Scientist: This site on a 5'-nucleotidase from a Planctomycetota bacterium sets exposed nonpolar side chains beside arginines and aspartates. How does a binder cover the greasy parts while satisfying both kinds of charge?

The target is: MTEILGLDIGRVIIAGDSGPADTHFFTGDHLRTPPMDGALECIRRLVKDRFGENVHLISKCHSRIARRTREWLAHMQFTETTGIPEDRWHFCKERPDKGPLCKALGITHFVDDRLDNLRHASEAGVGHLYWFKPDGDSPEDAPEHQRVNSWAELVSTLIA

The starting minibinder, of 68 residues, is: PPEEFTEEEMLELLFRYFYRRLKARGNPTAAAIAGMSLSEFLNNSDLKRDFYDFLMEIDVDEILAAAA

This is the structural model for those sequences.
Amino acid sequence: MTEILGLDIGRVIIAGDSGPADTHFFTGDHLRTPPMDGALECIRRLVKDRFGENVHLISKCHSRIARRTREWLAHMQFTETTGIPEDRWHFCKERPDKGPLCKALGITHFVDDRLDNLRHASEAGVGHLYWFKPDGDSPEDAPEHQRVNSWAELVSTLIA
Amino acid sequence: PPEEFTEEEMLELLFRYFYRRLKARGNPTAAAIAGMSLSEFLNNSDLKRDFYDFLMEIDVDEILAAAA
Repeated sequence: MTEILGLDIGRVIIAGDSGPADTHFFTGDHLRTPPMDGALECIRRLVKDRFGENVHLISKCHSRIARRTREWLAHMQFTETTGIPEDRWHFCKERPDKGPLCKALGITHFVDDRLDNLRHASEAGVGHLYWFKPDGDSPEDAPEHQRVNSWAELVSTLIA
Repeated sequence: PPEEFTEEEMLELLFRYFYRRLKARGNPTAAAIAGMSLSEFLNNSDLKRDFYDFLMEIDVDEILAAAA
């Protein structure tokens, strides 16, 4: 069947845990917030080598943050670099909005740094879950998932 | 008169509201961060993702109005 990749944006594509300015995106000049190490290059490889145009960005946030995120993606020339056009960028405001959106888009592979989001995606029928840079142990009651600590590891997992 | 917050002042304000929200909701992590400076908190990886999610969801204008 068609493989469709869903990617969280915050702390997956936009750096959230790097350097002394973990919160720089929210309070500083957000256009200077770096991408997560390797993200843009690795997404381009996933588009080229496995998923083609079937890659969607999925972020839950206030409309103010959605606007900042769109500005950041444009500033980074995200579409030109990765091949993912703006009509694949989805912003929703309420948890567990990622589940219904994953189902509506037919997401088969979902990457997120929050286990709760993976659980909602699993409940919506997503079969391949990736916990990006896990911040704790995987609970025994978590849906089946793979733990990946970097974009390099995620790409190696997805296009081995 | 117009008020401007520096980045650090804005983040301090948002951290105080994050703490108040956790405490008001009875979240046990409120006790874990009580008395922490912002700097001490940002070095605590257990809670940074919760704060990041709070920042993703807030209406800054509402918080600034409450701080006035």

Colleague: It approaches mainly with helix 4, flanked by helices 1 and 5. Each trial is compared with the parent sequence, meaning the best design so far. All structures and outcomes here come from computation, not from an assay.

Scientist: How does L55→F compare with the parent sequence in affinity?

Colleague: It is predicted to fall far short. L55, in helix 4, rests against the target's T23 and F26, and with phenylalanine the binder has no reliable placement. The ring may be too bulky there.

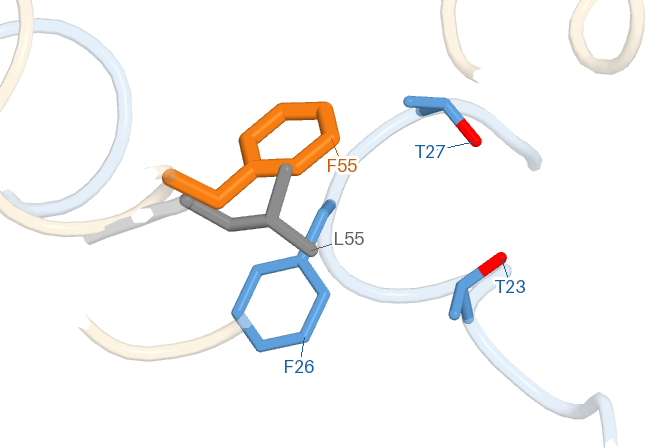
L55→F, with the old side chain in gray, the new one in orange and target residues T23, F26 and T27 in blue. These views use one predicted model apiece and draw its polar contacts as dashes; a bond that most other predictions lack is treated as absent in the text.

Scientist: What happens to binding with D50→E, D53→V and M56→I, all in helix 4?

Colleague: Predicted binding drops sharply. D50 forms a salt bridge with the target's R114, D53 with its R11 and R114, and M56 lies against its F26, C61 and I65. The variant cannot be placed with confidence, and no single change can be blamed.

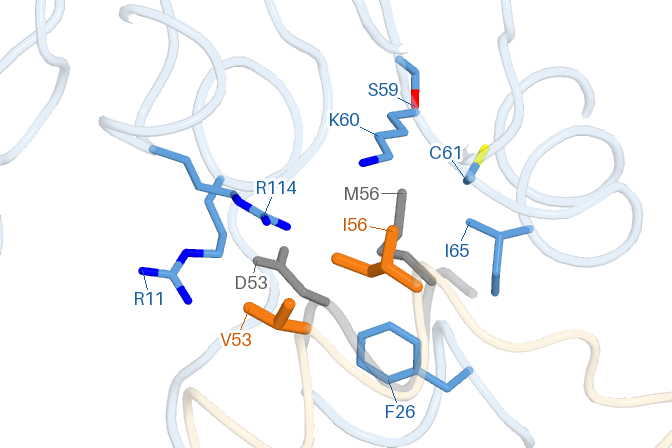
M56→I and D53→V, with target residues including R11, F26, I65 and R114.

Scientist: Is V60→I worth synthesizing for tighter binding?

Colleague: Likely yes, as predicted binding improves. In helix 5, valine reaches only the target's R64, while isoleucine also reaches its F26. The extra carbon probably buries more nonpolar surface. I60 joins the parent sequence.

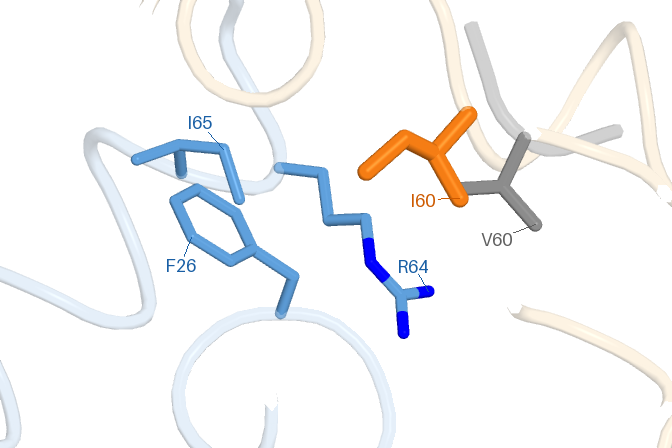
V60→I beside target residues F26, R64 and I65.

Scientist: How does E57→D measure up?

Colleague: It is predicted to outperform the parent sequence, and it is carried forward. In that parent, this helix 4 glutamate pairs with the target's K60. Aspartate instead pairs with the target's R114 and makes a backbone hydrogen bond with its H62. The shorter side chain seems to position the charge better, although binder D50 loses its own bridge to that arginine.

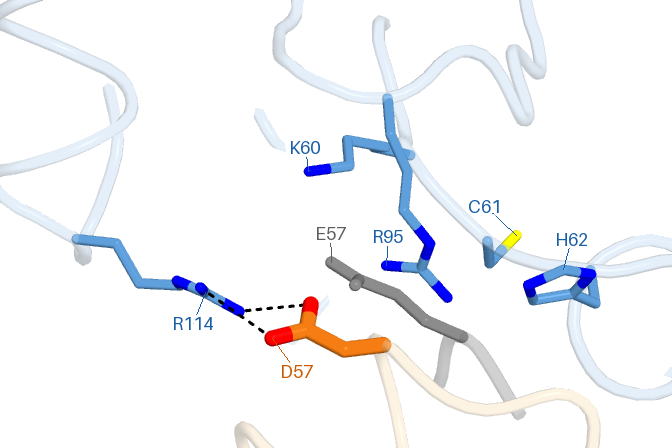
E57→D among target residues K60, H62, R95 and R114.

Scientist: What does L64→A do to binding?

Colleague: Modelled binding decreases greatly. Binder L64, in helix 5, only grazes the target's R64, and alanine makes no lasting contact. So small a loss hardly explains the result, though the bridge from binder D57 to target R114 also goes. Perhaps leucine helps hold its helix in place.

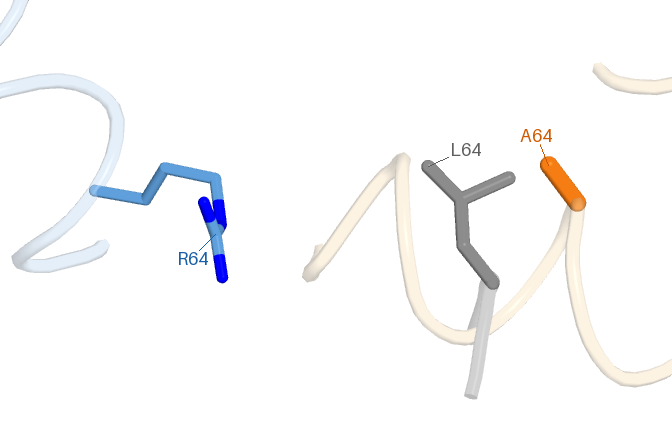
Binder change L64→A near the target's R64.

Scientist: Would L11→N, F51→L and D61→F be worth making together?

Colleague: No, the variant is expected to bind much worse. L11 in helix 1 touches the target's T23 and T27, F51 in helix 4 touches its T23, and D61 in helix 5 pairs with its R64. None of the replacements keeps a steady contact, and the binder shifts. Their separate costs are unknown.

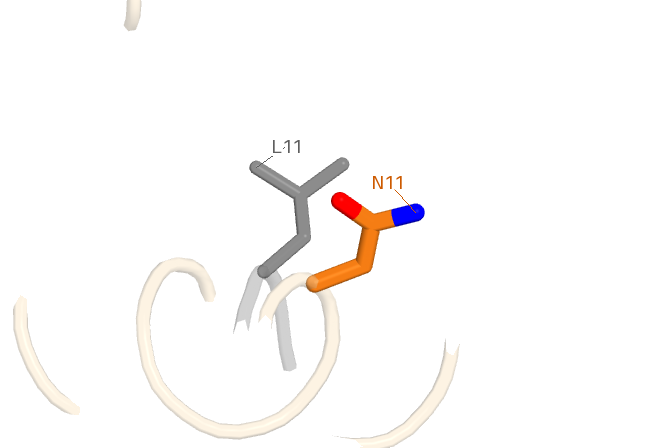
L11→N, with the old binder laid onto the new pose and no target residue close enough to draw.

Scientist: How does E7→L with D59→N and D61→E compare?

Colleague: Its predicted affinity is far below the parent's. E7 in helix 1 lies against the target's T27 and G28, loop residue D59 against its H62, and D61 against its R64. No dependable arrangement emerges afterward, so contacts cannot show which change matters.

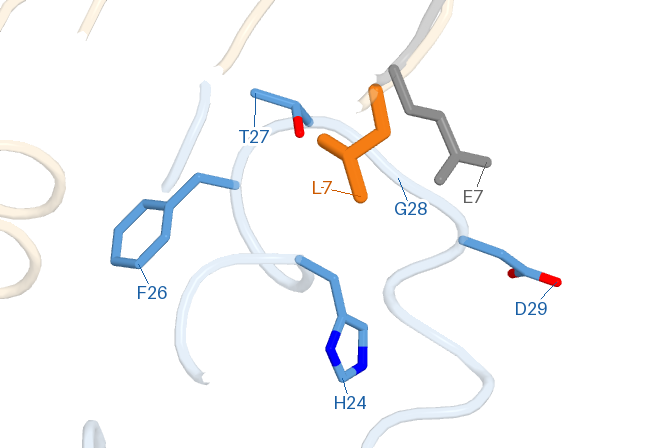
E7→L laid onto the earlier pose, near target residues H24, T27 and G28.

Scientist: Suppose L42→N, F51→D and Y52→R go in. What happens?

Colleague: Computed binding falls steeply. L42 in helix 3 just brushes the target's P20 and T23. In helix 4, F51 meets the target's T23 and Y52 its R11 and F26. The variant's placement is uncertain. Trading two rings for charges plausibly spoils the packing, but the changes are not separated.

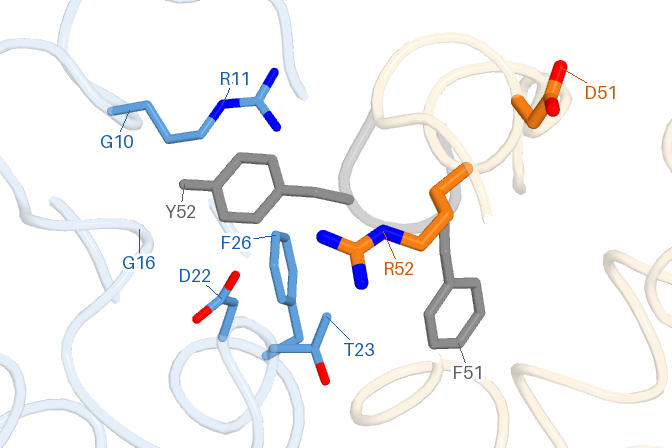
Y52→R and F51→D laid onto the earlier pose, near target residues R11, D22, T23 and F26.

Scientist: Is L42→A with R49→E and I60→M a candidate for synthesis?

Colleague: No, it is predicted to bind far worse. R49 in helix 4 bridges to the target's D113 and D135. Glutamate pairs with the target's R11 and R114 instead, but sits near the like charge of its D135. Binder A42 touches target P20 and A21, while M60 loses target I65. The charge reversal is a plausible culprit, though it is not isolated.

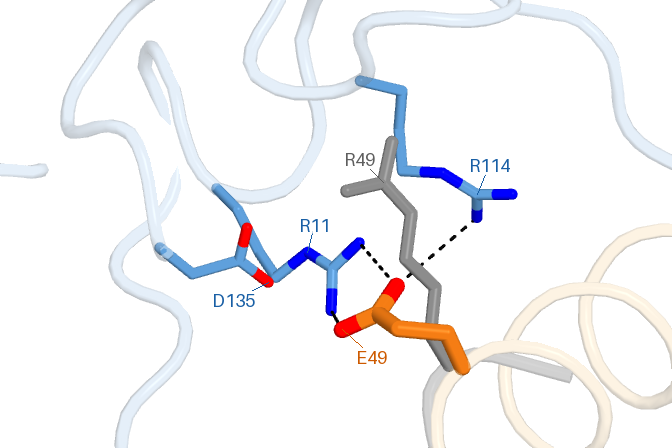
R49→E with target residues R11, R114 and D135, the old binder laid onto the new pose.

Scientist: How do L55→F, D57→E and I60→L fare against the parent sequence?

Colleague: Together they fall far behind in predicted affinity. F55 keeps leucine's contacts with target T23 and F26, but E57 loses the bridge to target R114, and L60 retains target R64 while losing F26 and I65. This fits the earlier single changes at 55 and 57, without revealing each one's share.

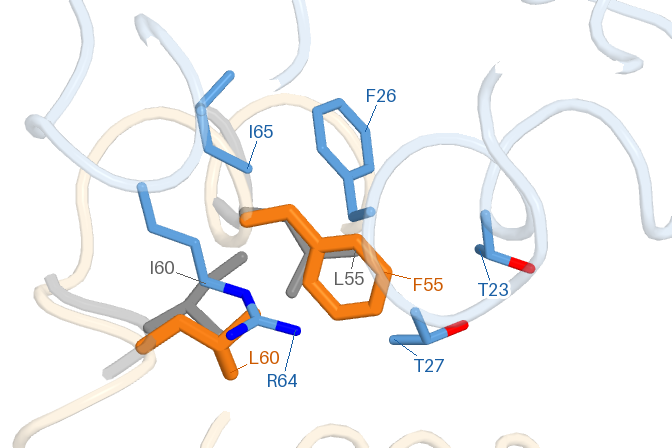
L55→F and I60→L with target residues T23, F26, R64 and I65.

Scientist: What happens with D53→I alone?

Colleague: Binding is predicted to weaken greatly. Isoleucine still touches the target's R114, but cannot make aspartate's salt bridges to its R11 and R114. Those bridges apparently outweigh any repulsion from the target's nearby D113.

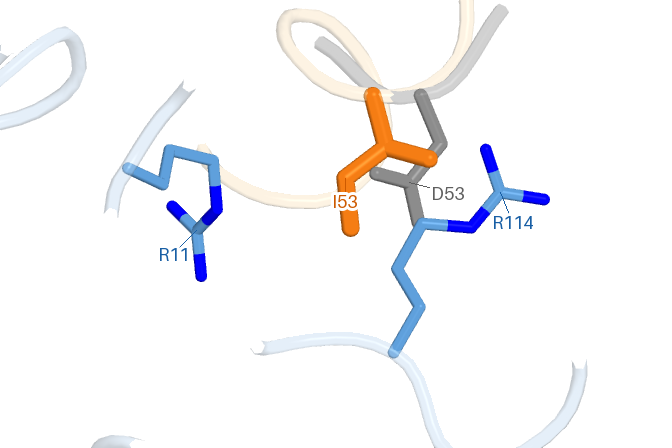
D53→I beside target residues R11 and R114.

Scientist: Is M56→W worth making for tighter binding?

Colleague: Probably not, as predicted binding looks about unchanged. Tryptophan keeps methionine's contacts with target F26 and I65 and adds G10 and F25. Meanwhile binder F51 and L55 come away from target T23, so gains and losses may cancel. The parent sequence keeps methionine.

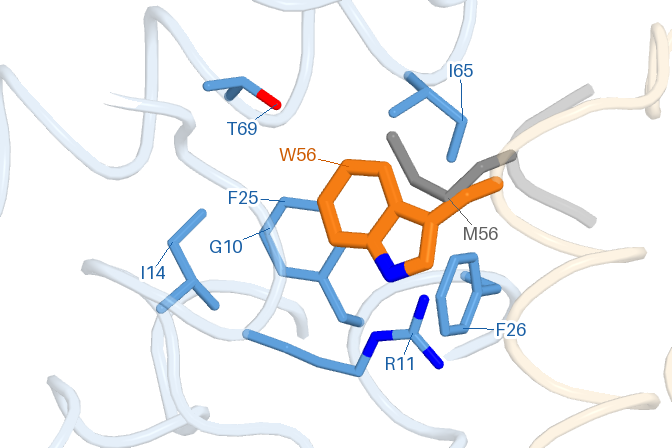
M56→W among target residues G10, F25, F26 and I65.

Scientist: How does E7→R compare in affinity?

Colleague: It is predicted to fall short. Arginine keeps the contacts with target T27 and G28 and adds a hydrogen bond to target H24, so the local contacts do not explain the decline. Farther off, binder I60 loses target I65, which may contribute.

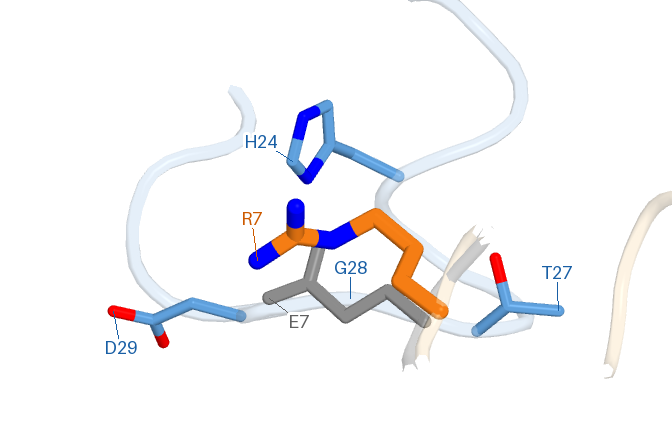
E7→R with target residues H24, T27, G28 and D29.

Scientist: What do P2→A, Y52→I and M56→W do together?

Colleague: Modelled binding stays about level, and the parent sequence stands. Loop position 2 has no lasting target contact either way. I52 touches target R11 and F26 as tyrosine does, and W56 again adds target G10 and F25. Binder K48 gains a bridge to target D22, while F51 and L55 lose target T23. In this company, position 52 seems able to do without a ring.

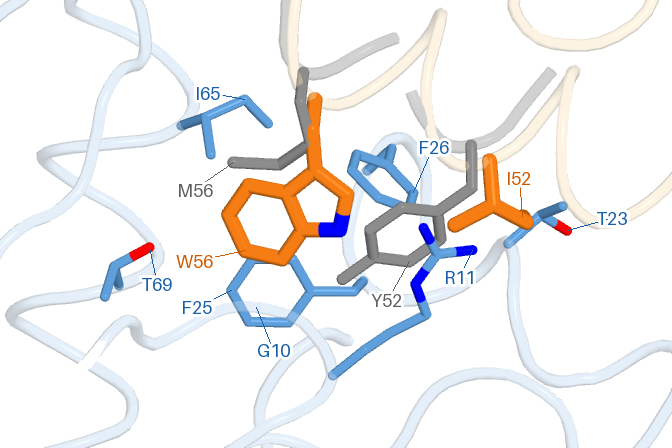
M56→W and Y52→I with target residues G10, R11, F25, F26 and I65.

Scientist: Would I60→K repay synthesis?

Colleague: No, much weaker binding is expected. Isoleucine nestles against the target's F26, R64 and I65, whereas lysine only skims that arginine. A positive charge probably suits neither the nonpolar patch nor its positive neighbor.

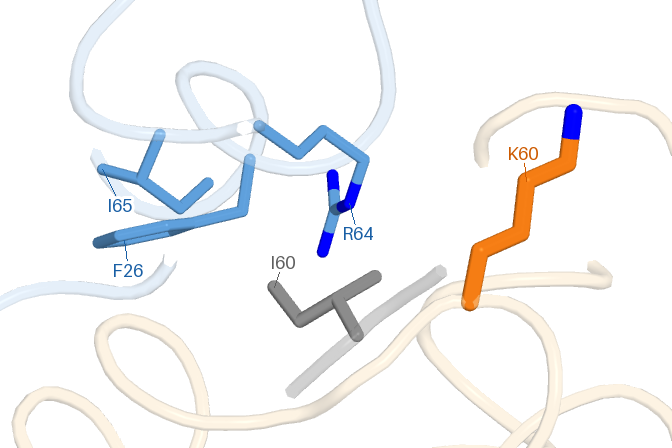
Binder change I60→K beside target residues F26, R64 and I65.

Scientist: Where does D59→M stand relative to the parent sequence?

Colleague: Far below it in predicted affinity. D59, in the loop between helices 4 and 5, leans on the target's H62, and with methionine no convincing complex emerges. Aspartate often stabilizes the start of a helix, which may be its role here.

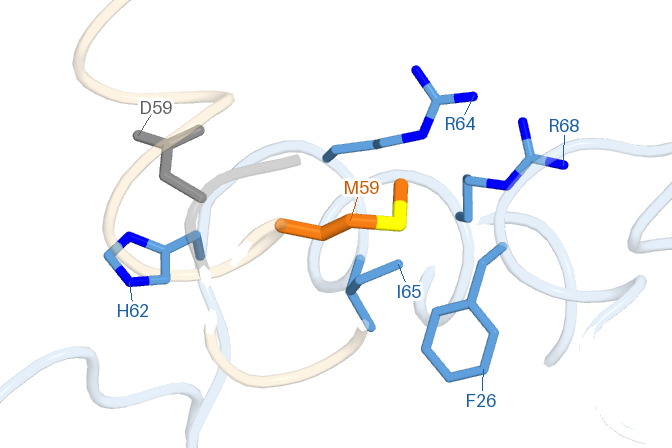
D59→M laid onto the earlier pose, near target residues H62, R64 and I65.

Scientist: What happens to binding with F51→N?

Colleague: It is predicted to drop a long way. The ring covers the target's T23, and the asparagine variant has no trustworthy placement. A small polar side chain probably cannot replace that packing, or any support the ring gives the binder's own fold.

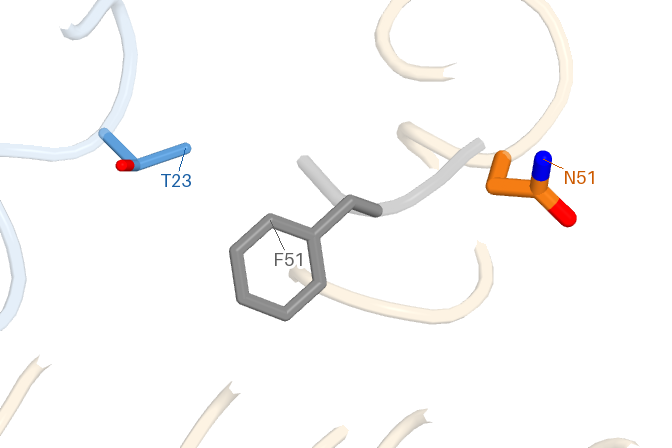
F51→N laid onto the earlier pose, beside target residue T23.

Scientist: Is D61→S worth synthesizing?

Colleague: No, its computed binding is far worse. Aspartate forms a salt bridge with the target's R64, while serine holds no steady contact. Binder I60 also loses that arginine, and D57 loses target R114. The charge pair may therefore anchor this end of the interface.

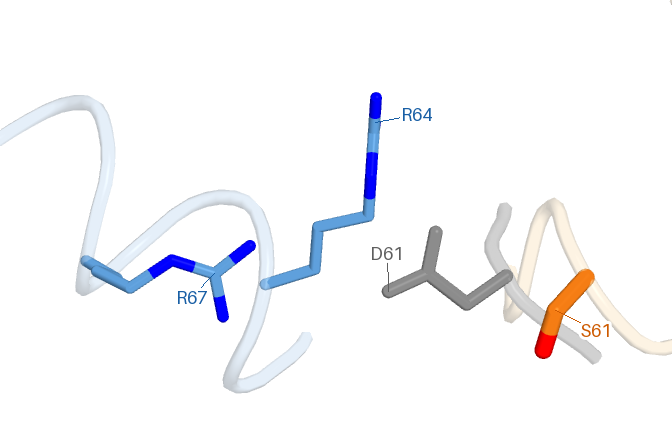
D61→S near target residues R64 and R67.

Scientist: How does F15→Y with A34→E and K48→R compare?

Colleague: It is predicted to outperform the parent sequence, and all three changes are kept. Position 15 in helix 1 and loop position 34 make no stable target contact before or after. Nor does K48, in the parent's helix 4, but arginine lies against the target's G19 and P20 and hydrogen bonds to that glycine's backbone. Binder Y52 also gains target G16. R48 offers the most visible explanation, but the credit belongs to the set.

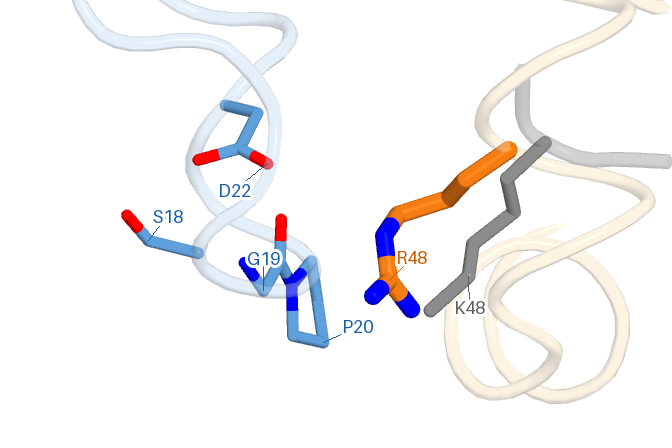
K48→R with target residues S18, G19, P20 and D22.

Scientist: Which design comes out best overall?

Colleague: The one carrying F15→Y, A34→E, K48→R, E57→D and V60→I. Its interface is confidently modelled, and its predicted binding is far better than the starting design's.

Its sequence is: PPEEFTEEEMLELLYRYFYRRLKARGNPTAAAIEGMSLSEFLNNSDLRRDFYDFLMDIDIDEILAAAA

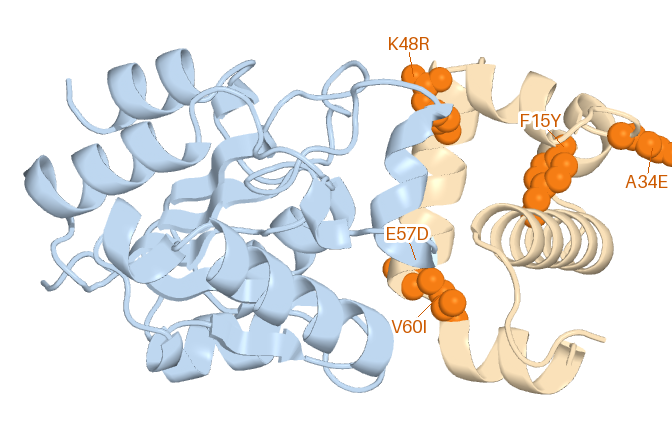
The whole final complex, with the target in pale blue, the binder in pale orange and side chains that differ from the start as orange spheres.

Scientist: So what does this target want from a binder?

Colleague: The predictions favor well-placed acids facing its arginines: binder D53 against target R11 and R114, the short D57 against target R114, and D61 against target R64. Binder R49 answers the target's D113 and D135, and R48 reaches its backbone, though the evidence for those two comes only from combined changes.

They also favor nonpolar side chains of the proper shape over the target's T23, F26 and I65: phenylalanine at binder position 51, leucine at 55 and isoleucine at 60. Position 56 accepts methionine or tryptophan, and 52 tolerates isoleucine at least in a variant with that tryptophan. Around the edges, they favor keeping binder E7, D59 and L64, modest as their contacts look.

What they disfavor is removing the acids at 53 or 61, putting a positive charge at 7 or 60, making 51 small and polar, or enlarging 55 to phenylalanine. Extra contacts at one position need not improve predicted binding, especially when others are lost across the interface.